The target is the phosphocarrier protein HPr from Bacillales.

Target sequence: MKEQSVIVQLESGLHARPASEFVSAAQRFSSKISLQVGDKTVDGKSILGILSLAVAKGTQVVVQADGQDEEEAVRALTSILASAQ

Starting nanobody, numbered sequentially along the chain: QVQLVESGGGLVQPGGSLRLSCAASGFTFSSYIMGWFRQDPGKEREFVAALDSSGRYAAYADSVKGRFTISRDNAKNTLYLQMNNPKPEDTAVYYCARLLFDPDSPEGLQPDYWGQGTQVTVSS

Predicted structure:
């Protein structure tokens, strides 16, 4: 299992379209993907889960991956969250 | 082809409980986000709860948080709404809906199929 903390730089956070793009990226990995904000953890491959976190720009999140591609998954997904879109 | 059939509605006293069921057929139930909506006469349908395809993550309207629980049994193609501690303002026709995510929509989630509804009446 790999995890990494990141400060979200997406201008709109993880609302409708950015959430969709994050979920699509997460679904490409075989690893189990989780996103944690504070005490709340959701399935990173679930659009409803991601939307339920209400992540905004500047929120600290932890990306967790557990599986064969866990290192690539954590790196790719944190890069998406850290992008200035 | 797509069918959503609600059942379990009826009269309930405040503080009691009621469980609604929605039997789904004509599609791969386990692949879809599902939800409950409700409607008073003369008003638009109001969101109540949604549940992801796995049954793990739910979203609730503020008015029902802590009182209602959405769940599903993918082996039985059935969606549930457990209504605990209902209030008179929960009186409505309750609809089961299949939800699609549209990233170009401001709301994100849009119902594409509805059941016929089941009446819930909470006595005052």
């Amino acid at each position: 299992m790999k995890e990494q903390s990141v400060i979200v730089q997406l201008e709109s956070g993880l609302h409708a379209r950015p959430a969709s793009e994050f979920v699509s990226a997460a679904q490409r990995f075989s690893s189990k993907i989780s996103l944690q904000v504070g005490d709340k953890t959701v399935d990173g491959k679930s659009i409803l889960g991601i939307l339920s976190l209400a992540v905004a720009k500047g929120t600290q999140v932890v990306v967790q991956a557990d599986g064969q591609d866990e290192e690539e998954a954590v790196r790719a997904l944190t890069s998406i969250l850290a992008s200035a879109q | 082809q797509v069918q959503l059939v609600e059942s379990g509605g009826g009269l309930v006293q405040p503080g009691g409980s009621l469980r609604l069921s929605c039997a789904a057929s004509g599609f791969t139930f386990s692949s879809y986000i599902m939800g409950w909506f409700r409607q008073d006469p003369g008003k638009e349908r109001e969101f109540v709860a949604a549940l992801d395809s796995s049954g793990r993550y739910a979203a609730y309207a503020d008015s029902v948080k802590g009182r209602f629980t959405i769940s599903r049994d993918n082996a039985k193609n059935t969606l549930y709404l457990q209504m605990n501690n209902p209030k008179p303002e929960d009186t409505a026709v309750y609809y089961c809906a299949r939800l699609l995510f549209d990233p170009d929509s401001p709301e994100g989630l849009q119902p594409d199929y509805w059941g016929q509804g089941t009446q819930v009446t909470v006595s005052s």

All structures and binding effects described here are computed, not measured in a laboratory.

The binder's Tyr57, in CDR2, rests against target Val42, Asp43, Ser46 and Gly49. Does Tyr57→Arg compromise recognition of the target?

Prediction: Yes, recognition is compromised. No reliable bound arrangement emerges. A flexible, charged chain probably replaces the flat ring poorly.

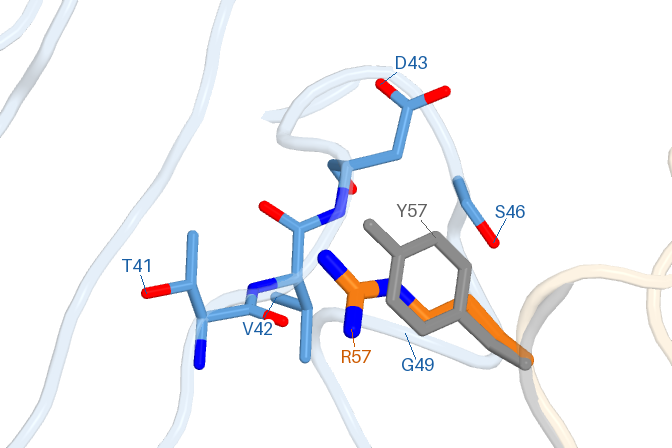
Tyr57→Arg is overlaid on the earlier pose near target Val42 and Asp43, with the old side chain gray, the new orange and target residues blue. In every panel, a dashed line is a polar contact in that particular model; the text follows the consensus of the predictions, so the two can differ.

The binder's Ala59, in CDR2, touches target Leu48. Would Ala59→Gly be expected to raise or lower binding relative to the current lead?

Prediction: Lower it, most likely. Docking becomes uncertain, perhaps because glycine removes the methyl group that met the leucine.

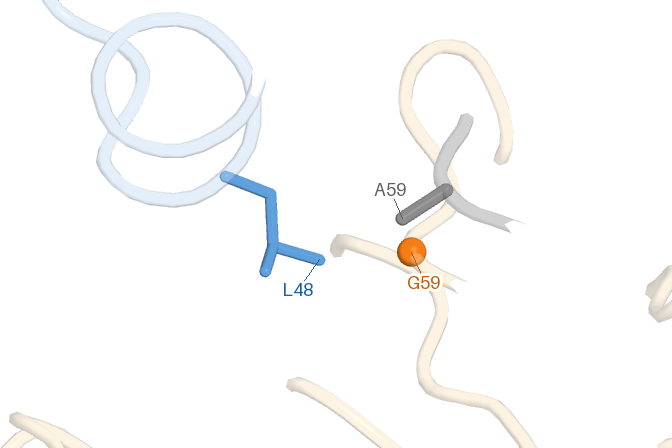
Ala59→Gly is shown with target Leu48.

The binder's Asp52, in CDR2, also lies against target Leu48. Is the Asp52→Thr candidate better, worse or tied?

Prediction: Worse. The binder finds no dependable position, suggesting that threonine cannot stand in for the carboxylate.

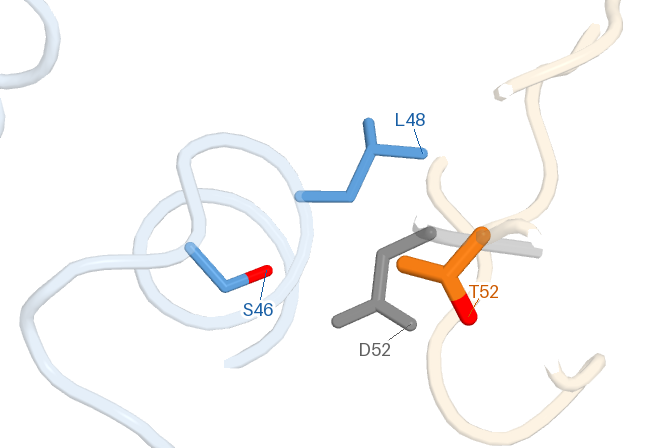
Asp52→Thr is shown with target Ser46 and Leu48.

Does Asp52→Leu, at that same contact with target Leu48, strengthen binding?

Prediction: No, binding gets weaker. The complex is again poorly defined. Despite its hydrophobic neighbor, this position may need aspartate's particular polarity and shape.

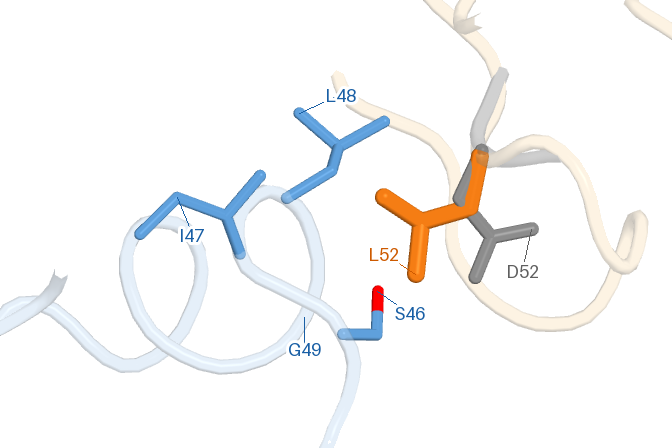
Asp52→Leu is overlaid on the earlier pose near target Ser46 and Leu48.

On the binder, Ile33 in CDR1 grazes target Ile47, Ala50 in CDR2 touches target Leu48, and Asp104 in CDR3 forms a salt bridge with target Arg17. How does Ile33→Leu + Ala50→Phe + Asp104→Tyr bind compared with the current lead?

Prediction: More weakly, with no convincing placement. Crowding at position 50 or loss of the charge pair could be responsible, but the effects cannot be separated.

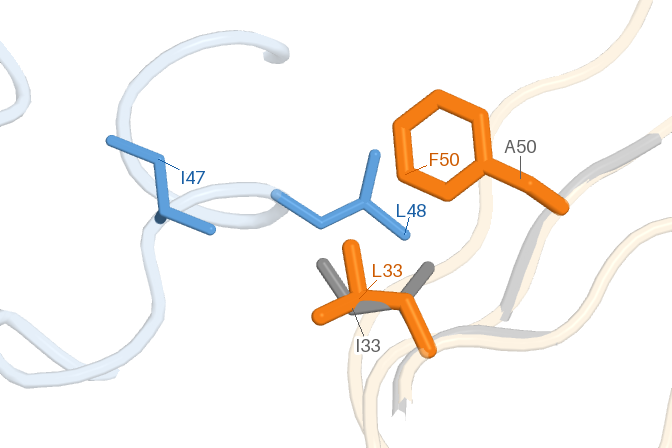
Ile33→Leu and Ala50→Phe are overlaid on the earlier pose near target Ile47 and Leu48.

The binder's Tyr57 covers the target patch around Val42, its Ala59 meets Leu48, and its Pro103, in CDR3, meets Arg17. Does Tyr57→Leu + Ala59→Asp + Pro103→Ile compromise recognition?

Prediction: Yes, recognition suffers. The model cannot place this candidate reliably. Removing a ring, putting charge beside a leucine and loosening CDR3 are all possible causes.

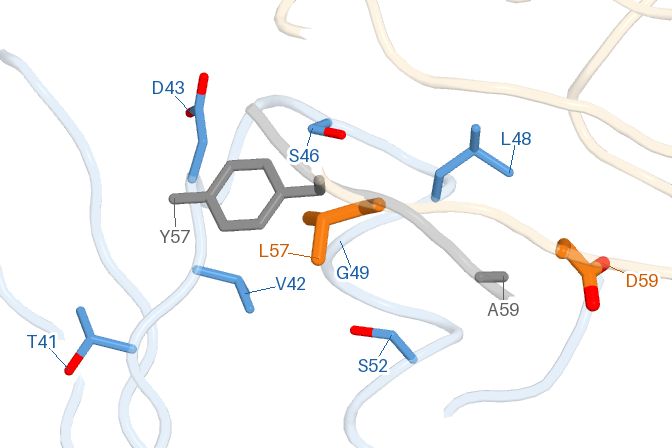
Tyr57→Leu and Ala59→Asp are shown with target residues including Val42, Asp43 and Leu48.

The binder's Asp52 and Tyr57 touch target Leu48 and the Val42 patch, respectively. Should Asp52→Phe + Tyr57→His raise or lower binding?

Prediction: Lower it, most likely. The binding geometry is unresolved. Replacing Asp52 has already proved costly alone, so the histidine need not be at fault.

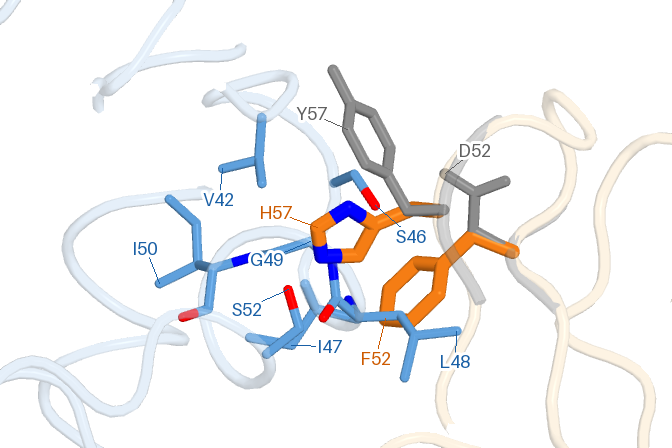
Asp52→Phe and Tyr57→His are overlaid on the earlier pose near target Val42, Ser46 and Leu48.

The binder's Leu100, in CDR3, has no lasting contact with the target. Does Leu100→Arg come out better, worse or tied?

Prediction: A tie. Arginine makes no stable contact either, which may explain the tolerance, although binder Phe101 loses touch with target Leu51. The starting design remains the current lead.

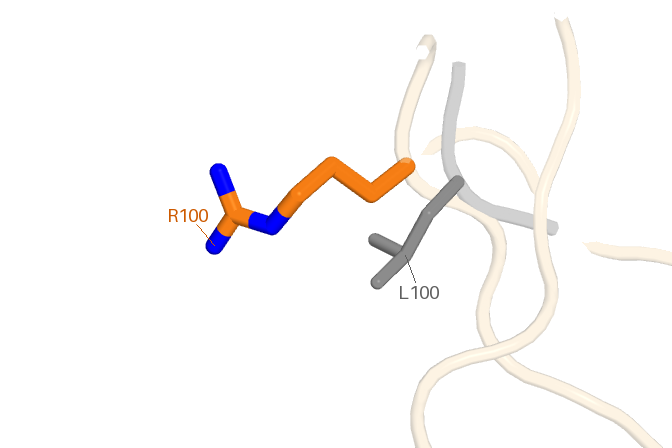
Leu100→Arg is shown with no target residue close enough to draw.

The binder's Ser31, in CDR1, likewise makes no persistent target contact. Does Ser31→Asp strengthen binding?

Prediction: Yes, it strengthens binding, and this candidate becomes the current lead. Asp31 makes no steady contact itself, but CDR3 shifts. Binder Phe101 trades target Ala16 and Leu51 for Val23 and Ser24, the backbone of binder Gly108 hydrogen-bonds to target Ser20, and binder Pro103 leaves target Arg17. The contacts do not reveal how the substitution causes this.

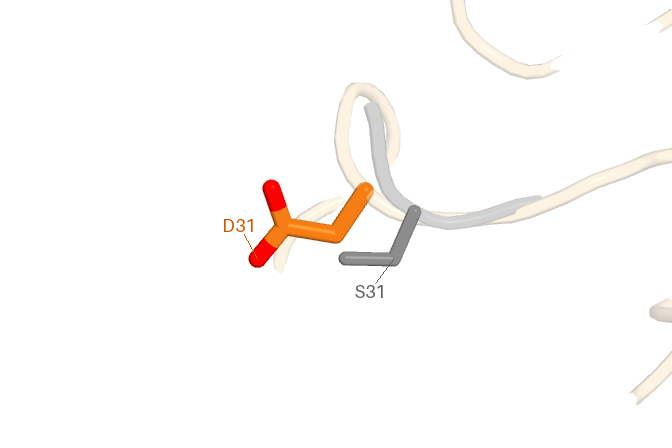
Ser31→Asp is shown with no target residue within drawing range.

The binder's Phe101 now spans target Ser20, Val23, Ser24, Gln27 and Ile47, all in helices. How does Phe101→Leu bind compared with the current lead?

Prediction: More tightly, so it is carried forward. Leucine keeps the hydrophobic partners Val23 and Ile47. Binder Asp52 gains a hydrogen bond to target Ser46, and binder Pro103 reaches target Glu21. The smaller side chain may let both loops settle more comfortably.

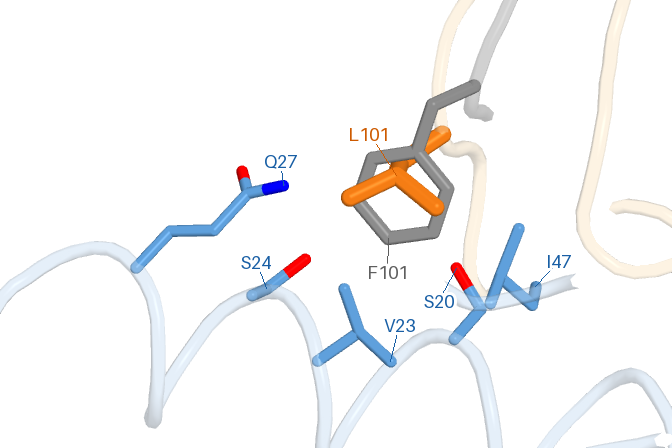
Phe101→Leu is shown with target Ser20, Val23, Ser24, Gln27 and Ile47.

The binder's Arg56, in CDR2, has no steady partner in the current lead, while its Gly108, in CDR3, brushes target Ala16, Ser20 and Ile47. Does Arg56→Gln + Gly108→Ser compromise recognition?

Prediction: Yes, severely. No trustworthy complex emerges. Such light contacts do not explain the loss, and neither substitution can be singled out.

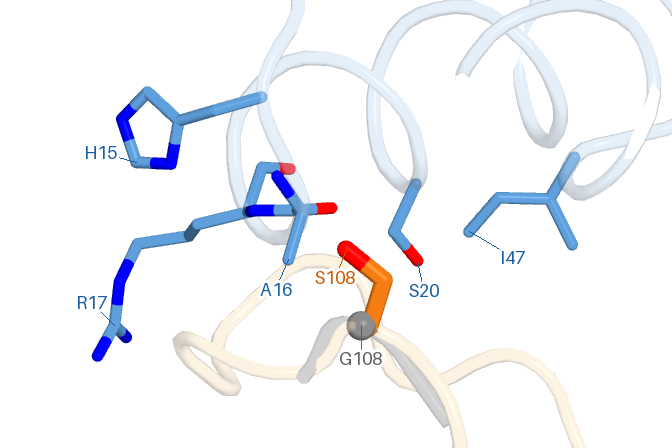
Gly108→Ser is overlaid on the earlier pose near target Ala16, Ser20 and Ile47.

The binder's Pro103 sits against target Ser20 and Glu21, and its Gly108 still only skims Ala16, Ser20 and Ile47. Would Pro103→Phe + Gly108→Asn raise or lower binding?

Prediction: Raise it greatly, making this the current lead. Phe103 extends along the target helix to Ser24. Asn108 hydrogen-bonds to target Ser20 and the Ala16 backbone while nestling against Ala16, Ile47 and Leu51. Binder Leu101 gains target Ser20, though binder Leu109 loses target Ile47. Broader coverage and an amide with well-placed partners plausibly help, but the credit belongs to the pair.

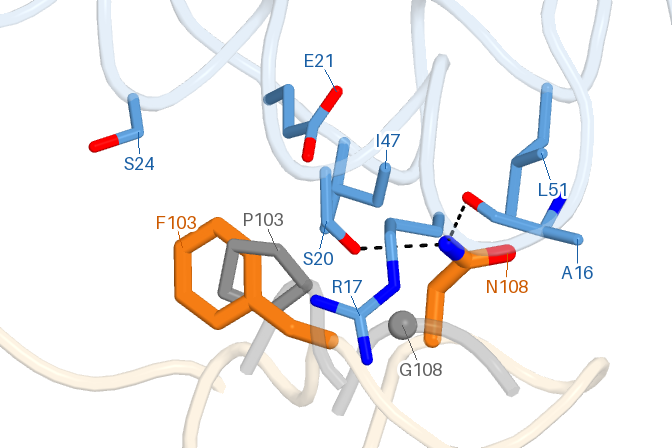
Pro103→Phe and Gly108→Asn are shown with target residues including Ala16, Ser20, Glu21, Ser24 and Ile47.

The binder's Tyr57 now touches target Val42, Asp43, Ser46, Leu48 and Gly49 and hydrogen-bonds to the Asp43 backbone. In CDR3, its Asp102 makes a backbone hydrogen bond to target Ser20, and its Ser105 grazes target Ala16. Is Tyr57→His + Asp102→Gly + Ser105→Thr better, worse or tied?

Prediction: Better, and all three substitutions are kept. His57 retains the hydrogen bond and the packing on Val42, Leu48 and Gly49. Gly102 preserves its backbone bond, while Thr105 has no steady partner. Binder Ala50 and Leu109 pick up target Leu48, and binder Asp52 presses against target Ser46. A smaller polar ring may allow closer seating, though its contribution is not isolated.

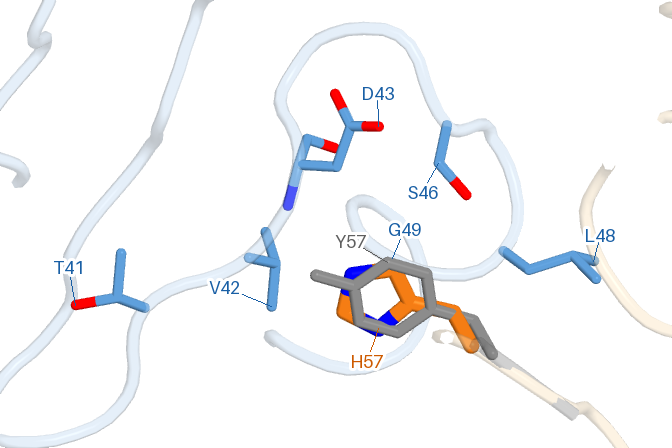
Tyr57→His is shown with target residues including Val42, Asp43, Leu48 and Gly49.

The binder's Asp52 touches and hydrogen-bonds to target Ser46, but lies near the like charge of target Asp43. Does Asp52→Ser strengthen binding?

Prediction: No, binding gets far weaker, and the placement becomes unreliable. The carboxylate's bond to Ser46 probably outweighs any repulsion, consistent with the earlier losses at this position.

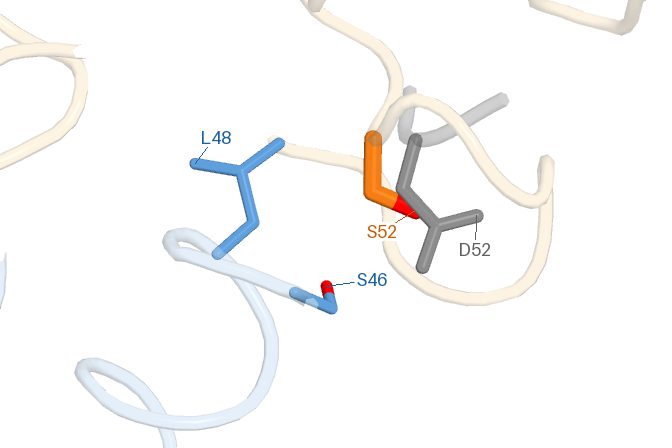
Asp52→Ser is shown with target Ser46 and Leu48.

The binder's Gly102 holds target Ser20 through a backbone hydrogen bond. How does Gly102→Pro bind compared with the current lead?

Prediction: Much more weakly, without a well-defined complex. Proline lacks a backbone NH and restricts the loop, either of which could disrupt a bond that both aspartate and glycine support.

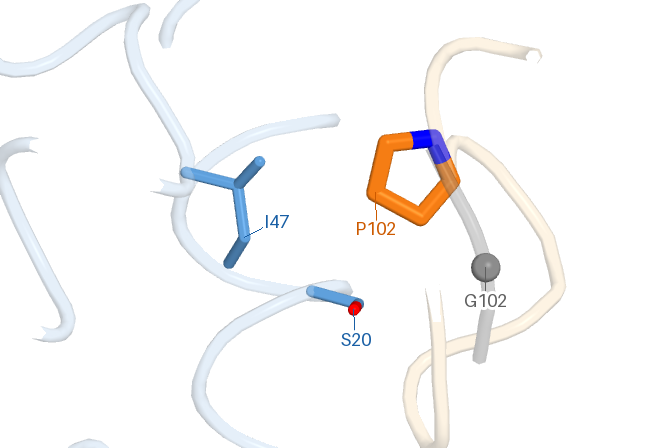
Gly102→Pro is overlaid on the earlier pose near target Ser20 and Ile47.

The binder's His57 lies against target Val42, Leu48 and Gly49 and hydrogen-bonds to the Asp43 backbone. Does His57→Phe compromise recognition?

Prediction: Yes, badly. Phenylalanine keeps the packing but loses the hydrogen bond. Binder Asp52 also stops packing against target Ser46, and binder Leu109 leaves target Leu48. The site appears to want a ring with a polar group, which tyrosine and histidine both supply.

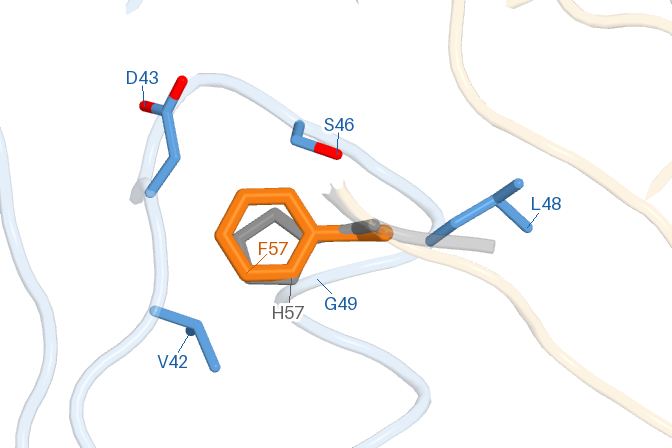
His57→Phe is shown with target Val42, Asp43, Ser46, Leu48 and Gly49.

The best design overall carries Ser31→Asp + Tyr57→His + Phe101→Leu + Asp102→Gly + Pro103→Phe + Ser105→Thr + Gly108→Asn. It is predicted to bind far better than the starting nanobody, with a confidently modelled interface.

Final sequence: QVQLVESGGGLVQPGGSLRLSCAASGFTFSDYIMGWFRQDPGKEREFVAALDSSGRHAAYADSVKGRFTISRDNAKNTLYLQMNNPKPEDTAVYYCARLLLGFDTPENLQPDYWGQGTQVTVSS

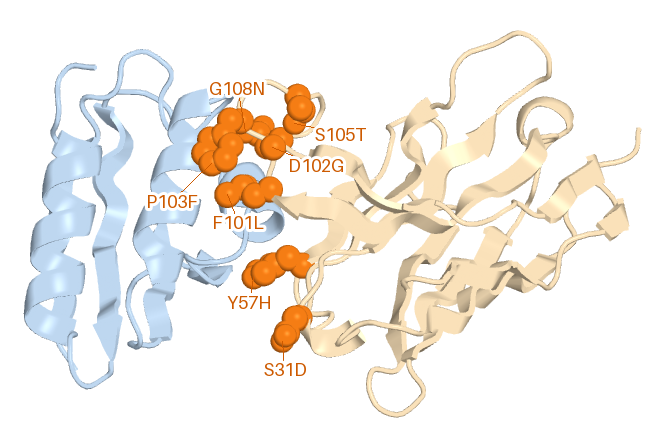
The whole final complex shows the target in pale blue, the binder in pale orange and the side chains that differ from the start as orange spheres.

The predictions favor a binder that grips two neighboring parts of HPr. In CDR2, they favor a polar ring at position 57 to cover target Val42 and bond to the Asp43 backbone, and aspartate at 52 to engage target Ser46. Binder Ala50, helped by Leu109 from CDR3, meets target Leu48, while binder Arg56 bonds to the target's Thr41 backbone.

In CDR3, they favor leucine at 101 against target Val23 and Ile47, and a backbone at 102 free to bond to target Ser20. Phe103 along the target helix and Asn108 bridging target Ala16 and Ser20 are favored together, with Asp104 retaining its salt bridge to target Arg17. Away from the contacts, aspartate is preferred at binder position 31 for unclear reasons.

The predictions argue against replacing the binder's Asp52, trimming its Ala59 to glycine, putting arginine or phenylalanine at 57, or placing proline at 102.